Target, an alpha-glucosidase C-terminal domain-containing protein: MEPRPRRSHRRHLVRTRNGTRPPPAAGRTRVPAGDDPKCYALRRTSEDGKQTALRVYNFDSGAKNVTVDLTGTGIDTRQTPKDLYDGGKGPAIKGTKYTVSLPAYGFKILEVRAR

Starting minibinder, 94 residues: EKKFSEKYVEDSAIELQDKLSDEGIEVSLEGSKIYIEDLKTGEEIVVDLSKGKVTLPKSFDILLLQMAKLDISIEAAKLFNFIMELIREHEKKQ

The site centred on target strands carrying Tyr40, Arg44, Arg55, Tyr57 and Phe107, bordered by loop residues Phe59, Leu84, Tyr85 and Tyr105. Binder helices 2 and 3 and the loop between them covered this largely aromatic surface. Binder helix 1 and the three strands met the target's arginine-rich N-terminal segment.

All structures and binding changes here were computed predictions, not measurements. Each variant was built on and compared with the reference, meaning the best design up to that point.

For p.Glu30Trp, the predicted change in binding was a decrease. Glu30, in binder strand 1, had rested against target His9 and Arg10. Tryptophan kept both and reached target Pro5, but binder Gln17 and Val27 came away from target Leu13. The bulky ring may have displaced the N-terminal segment, and it also removed a negative charge from a basic neighbourhood.

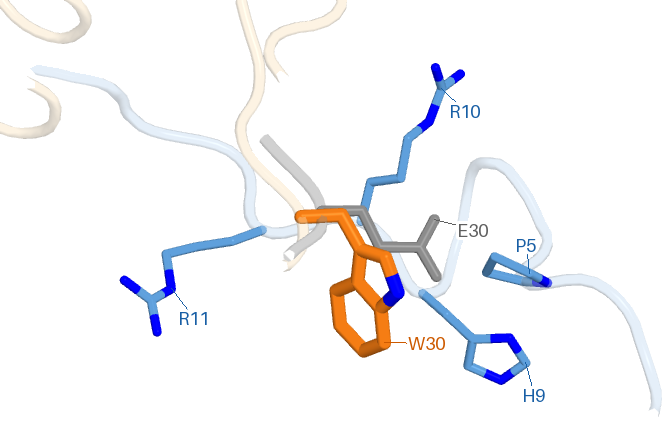
The p.Glu30Trp site, with the old side chain in gray, the new one in orange, and target Pro5, His9, Arg10 and Arg11 in blue. Throughout, dashed lines are the polar contacts of just the one model drawn; some don't hold up in repeat predictions, and the text doesn't count them.

Introduced into this binder, p.Ala68Ser was a setback for predicted binding. Ala68, in helix 2, sat against target Tyr57 and Phe59. Serine kept those contacts and added a backbone hydrogen bond to target Arg55. A hydroxyl is costly to strip of water, and placing it against two aromatic rings plausibly outweighed the new bond.

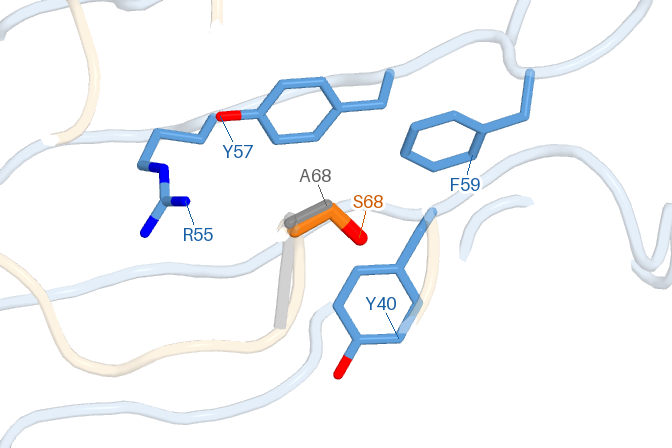
Binder p.Ala68Ser with target Tyr40, Arg55, Tyr57 and Phe59.

Variant p.Leu39Gln + p.Ile87Leu behaved in the model as a compromised binder. Binder loop position 39 had no lasting target contact with either side chain. In helix 3, Leu87 settled against target Tyr105, which isoleucine had only grazed, and binder Lys69 gained a backbone hydrogen bond to target Arg28. These gains did not explain the decline.

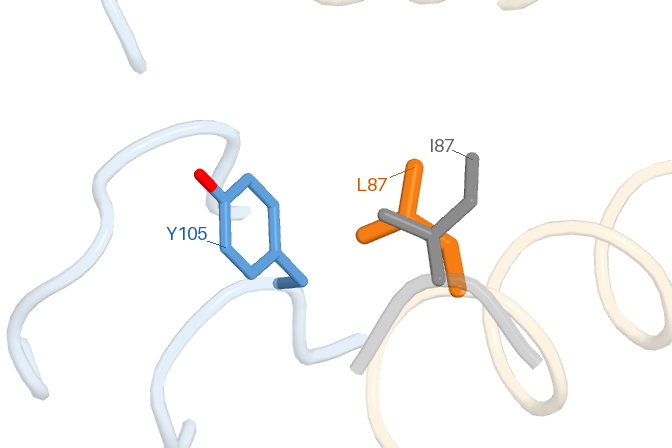
Binder p.Ile87Leu beside target Tyr105.

Mutation p.Phe60Tyr appeared strongly detrimental to predicted binding. Phe60, in binder helix 2, had leaned on target Tyr105. The variant could not be placed on the target with confidence, so its contacts were unknown. Since tyrosine adds only a hydroxyl, the ring tip may have had little room for an extra polar group.

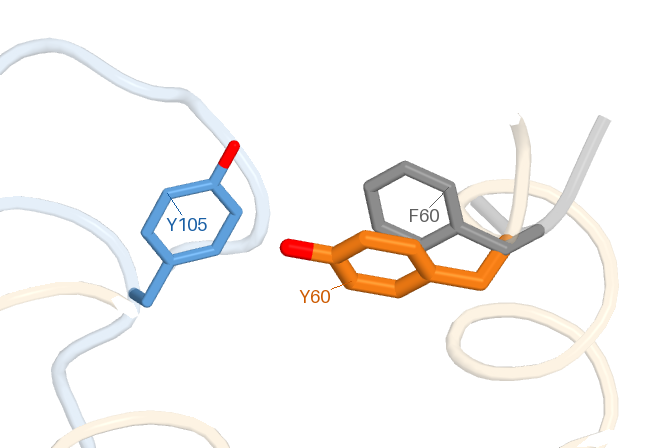
Binder p.Phe60Tyr with target Tyr105.

Upon p.Gln17Lys + p.Glu37Asp, the complex was predicted to form more readily. In binder helix 1, Lys17 lay against target Leu13, as glutamine had. In strand 2, Glu37 had formed a salt bridge with target Arg7; the shorter Asp37 packed against that arginine and bridged to both it and target Arg10. Better placement of the carboxylate was a plausible cause, although neither mutation was tested alone. Both were carried forward in the new reference.

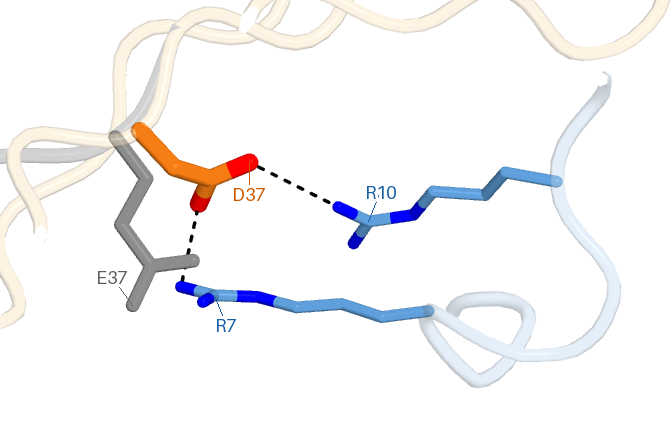
Binder p.Glu37Asp with target Arg7 and Arg10.

For p.Tyr35Phe + p.Ser73Ala, the computed call was worse. Binder strand 2 still met target Arg10 through Phe35, and loop residue 73 still only brushed target Arg44. Larger changes arose in helix 3, where Ile74 left target Leu84 and Ile109, and Lys78 lost its hydrogen bond to the target Leu84 backbone. Despite gains elsewhere, removing the two hydroxyls may have unsettled that helix, with the share of each unresolved.

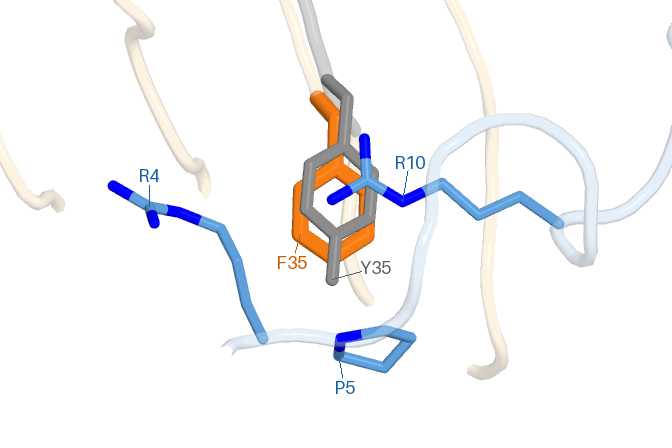
Binder p.Tyr35Phe with target Arg4, Pro5 and Arg10.

For p.Asp37Leu + p.Ala68Tyr, the predicted change in binding was a large decrease. No reliable arrangement of the complex emerged. Leucine could not supply the salt bridges that binder Asp37 had made with target Arg7 and Arg10, and tyrosine put a large ring where binder Ala68 had fitted against target Tyr57 and Phe59. Lost charge, crowding or both could have been responsible.

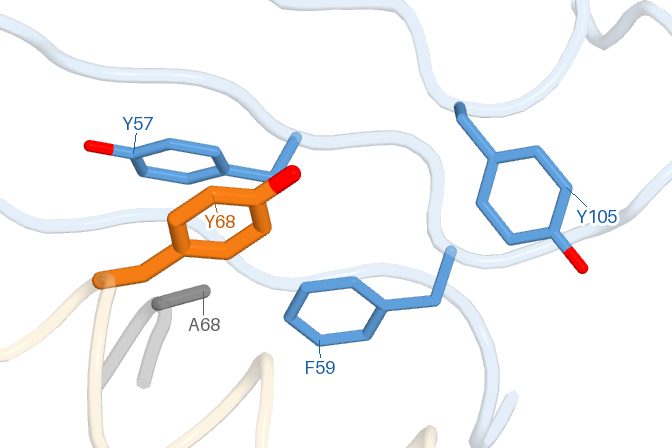
Binder p.Ala68Tyr with target Tyr57, Phe59 and Tyr105.

Introduced into the reference, p.Asp71Ala was a major setback for modelled binding. Asp71, in the loop between binder helices 2 and 3, had packed against target Arg28 and Arg44 and formed a salt bridge with the latter. Alanine made only glancing contact with those arginines and target Ala25. As a lone mutation, it suggested that this carboxylate anchored the loop to a positively charged patch.

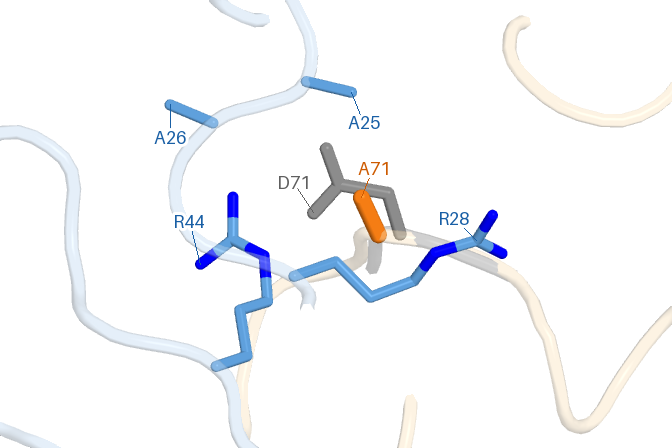
Binder p.Asp71Ala with target Ala25, Ala26, Arg28 and Arg44.

Variant p.Phe82Val behaved as a severely compromised binder in the prediction. Position 82, in helix 3, touched target Tyr85 before and after, but binder Lys78 lost its packing against that tyrosine, and binder Ile74 and Asp37 lost theirs against target Ile109 and Arg7, respectively. Valine branches close to the backbone and suits helices poorly, which may have disturbed how helix 3 lay.

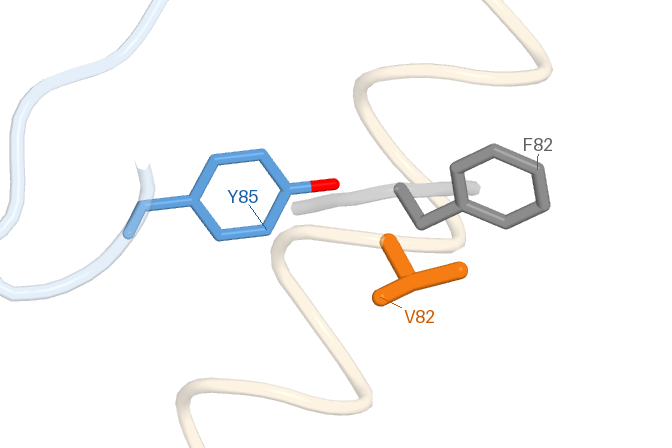
Binder p.Phe82Val beside target Tyr85.

The pair p.Lys17Asp + p.Tyr35Phe appeared highly detrimental to computed binding. Binder residue 17 gave up target Leu13 and, as aspartate, scarcely reached target Arg15, while Phe35 stayed against target Arg10. The backbone hydrogen bond between binder Leu29 and target Arg11 also disappeared, suggesting a looser hold on the N-terminal segment. Both variants containing p.Tyr35Phe had fared poorly, so the aspartate could not take sole blame.

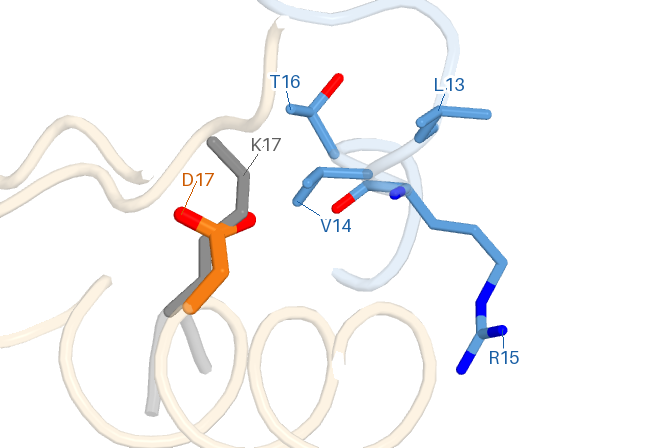
Binder p.Lys17Asp with target Leu13, Val14, Arg15 and Thr16.

Upon p.Arg88Met, the modelled complex formed far less readily. Arg88, in binder helix 3, had stretched along target Pro103, Ala104 and Tyr105, whereas methionine retained only the proline. The arginine had shown no salt bridge to the target, so its value probably lay in its reach and in the broad, flat guanidinium group covering this loop.

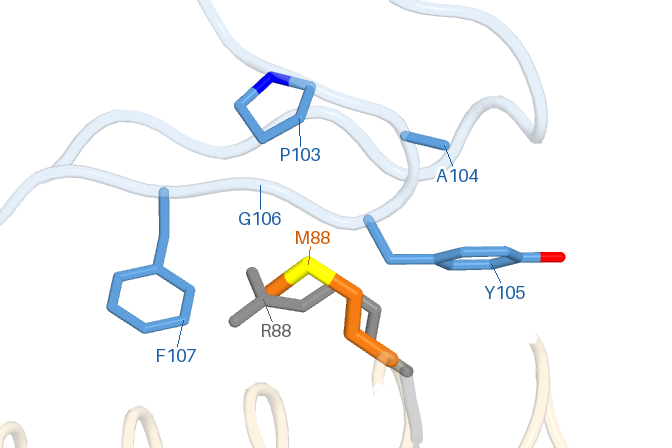
Binder p.Arg88Met with target Pro103, Ala104, Tyr105, Gly106 and Phe107.

For p.Lys2Arg + p.Ala77Leu, the predicted call was much worse. Lys2, near the binder's N terminus, had packed against target Tyr85 and hydrogen-bonded to its backbone; arginine held no stable contact. In helix 3, Leu77 still met target Arg55, but binder Leu70 lost its backbone hydrogen bond to that residue, and binder Ile74 left target Leu84 and Ile109. Leucine may have propped the helix away, though losing the lysine could also have mattered.

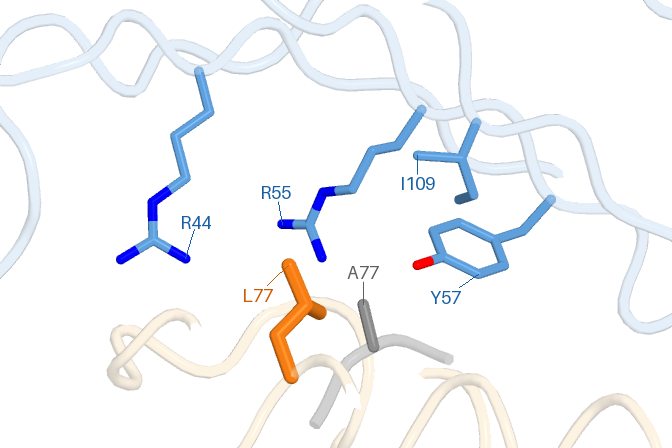
Binder p.Ala77Leu with target Arg44, Arg55, Tyr57 and Ile109.

For p.Asn81Gly, the predicted change in binding was an increase. Asn81, in binder helix 3, had hydrogen-bonded to target Tyr57 and packed against it, Tyr85 and Phe107. Glycine only skimmed the last two, but binder Met84 now reached target Tyr57 and binder Glu85 packed against target Tyr85. Removing the side chain perhaps let the helix sit closer, outweighing the lost bond, glycine's usual cost in a helix and the approach of Glu85 to the like-charged target Asp86. The mutation joined p.Gln17Lys + p.Glu37Asp in the reference.

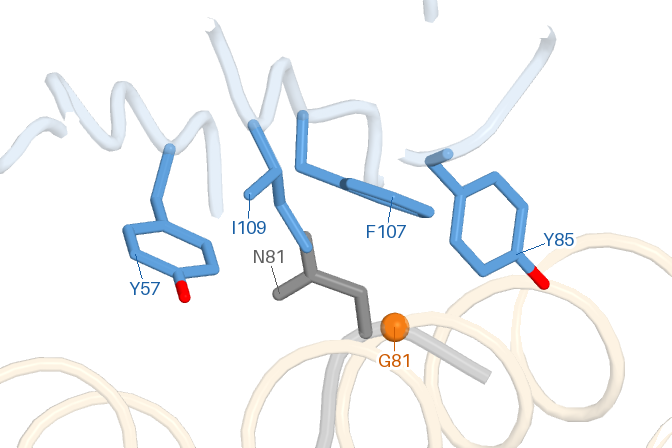
Binder p.Asn81Gly with target Tyr57, Tyr85, Phe107 and Ile109.

Introduced together, p.Ile14Ser + p.Leu64Phe were a setback for expected binding. Ile14, in binder helix 1, had made a hydrophobic contact with target Leu13 that serine did not maintain. In helix 2, Phe64 met target Phe59 as leucine had, and binder Phe80 joined it there. Binder Glu44 also lost a salt bridge with target Arg4. A weaker grip on the N-terminal segment was a reasonable reading, but the mutations were not separated.

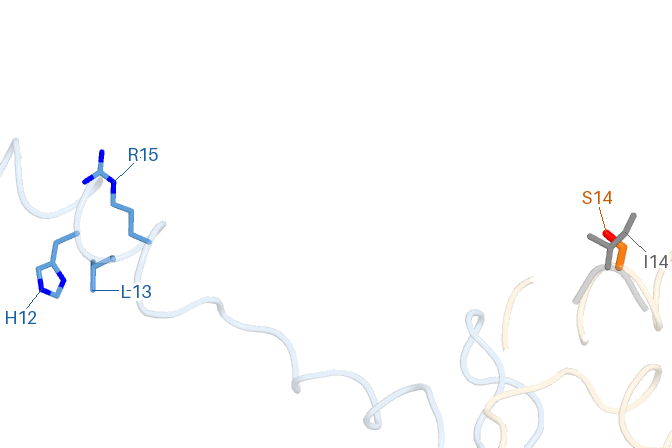
Binder p.Ile14Ser with target His12, Leu13 and Arg15.

Variant p.Leu39Arg + p.Ala77Val behaved in the model as a binder roughly equivalent to the reference. Binder Leu39 had brushed target Arg7, and arginine found no regular partner. Val77 kept target Arg55 and added target Ile109, while the backbone hydrogen bond to Arg55 passed from binder Leu70 to Ile72, and binder Ile74 left target Gln51. Gains and losses seemed to cancel, and neither mutation was kept.

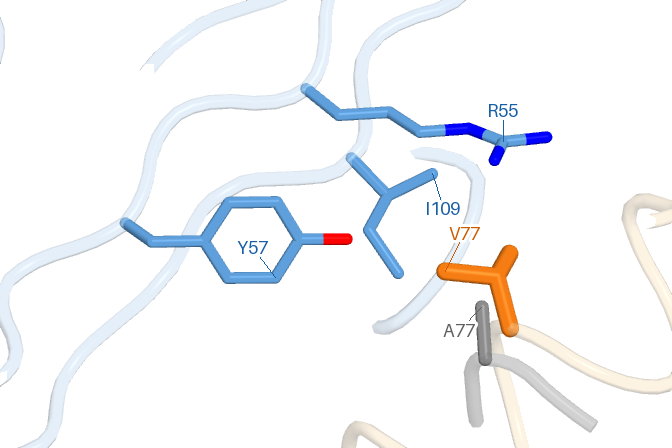
Binder p.Ala77Val with target Arg55, Tyr57 and Ile109.

The pair p.Ser28Gly + p.Phe82Arg appeared largely inconsequential for predicted binding. Position 28, in binder strand 1, went from no persistent contact to a faint one with target Leu13. Binder Arg82 preserved the backbone hydrogen bond to target Tyr85 that phenylalanine had made. An aromatic ring therefore seemed dispensable in this background, perhaps because arginine, unlike valine, suits a helix. The reference stayed unchanged.

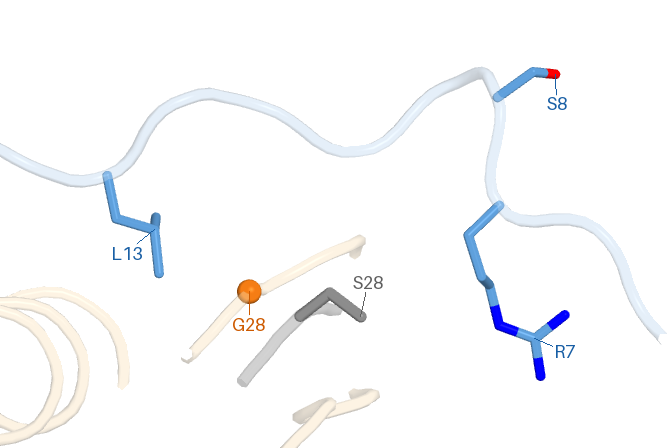
Binder p.Ser28Gly with target Arg7, Ser8 and Leu13.

Upon p.Glu44Leu + p.Ile87Trp, the complex was computed to form much less readily. Leucine in binder strand 3 removed the salt bridge from Glu44 to target Arg4 and offered no lasting contact in return. Binder Trp87 lay against target Tyr105 like the isoleucine before it, but binder Phe60 lost that tyrosine and binder Arg88 lost target Pro103. Both the missing charge and crowding by the indole may have contributed.

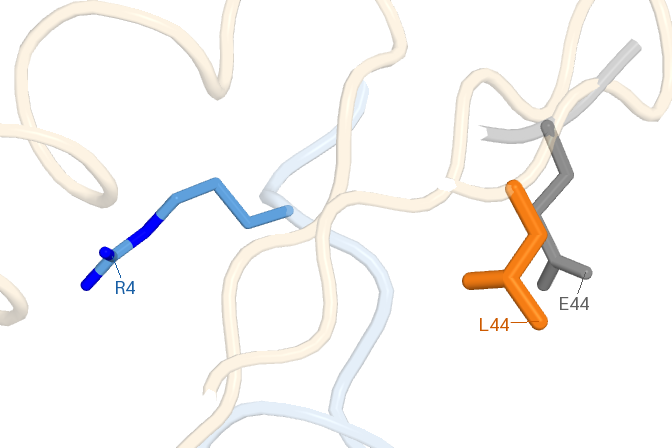
Binder p.Glu44Leu with target Arg4.

The best design overall carried p.Gln17Lys + p.Glu37Asp + p.Asn81Gly. It was predicted to bind far better than the start, and its interface was modelled with confidence.

Its sequence: EKKFSEKYVEDSAIELKDKLSDEGIEVSLEGSKIYIDDLKTGEEIVVDLSKGKVTLPKSFDILLLQMAKLDISIEAAKLFGFIMELIREHEKKQ

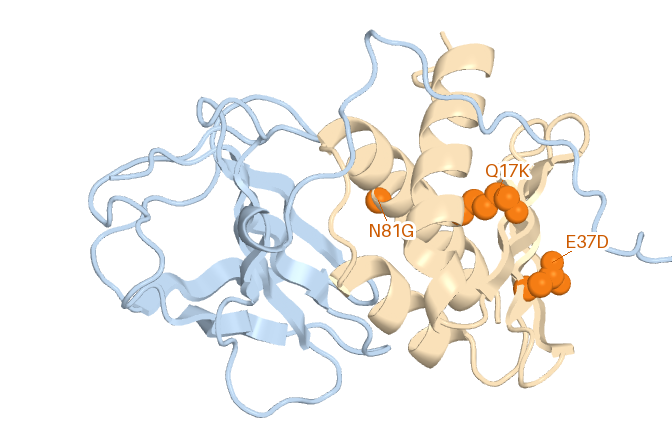
The whole final complex, with the target in pale blue, the binder in pale orange and the side chains that differ from the start as orange spheres.

The predictions favored a binder that laid helices 2 and 3 closely over the target's aromatic surface. Hydrophobic binder residues Phe60, Leu64, Leu65, Phe80, Met84 and Ile87 covered target Tyr40, Tyr57, Phe59, Tyr105 and Phe107. Binder Ile74 and Lys78 held target Leu84, and the long binder Arg88 spanned target Pro103 to Tyr105. Among these, small residues were preferred: alanine at binder position 68, glycine at 81 and alanine at 77, where valine was tolerated in a paired variant.

Around that core, the predictions favored acidic binder side chains facing target arginines: most clearly Asp71 at Arg44 and, on evidence from paired mutations, Asp37 near Arg7 and Glu44 at Arg4. The single changes to avoid were an added hydroxyl at binder position 60 or 68, loss of the carboxylate at 71, valine at 82 and methionine at 88. Bulkier residues at 68, 77 and 87 (tyrosine, leucine and tryptophan, respectively), phenylalanine at 35 and loss of the helix 1 contacts with target Leu13 were also disfavored, though each was seen only alongside another mutation.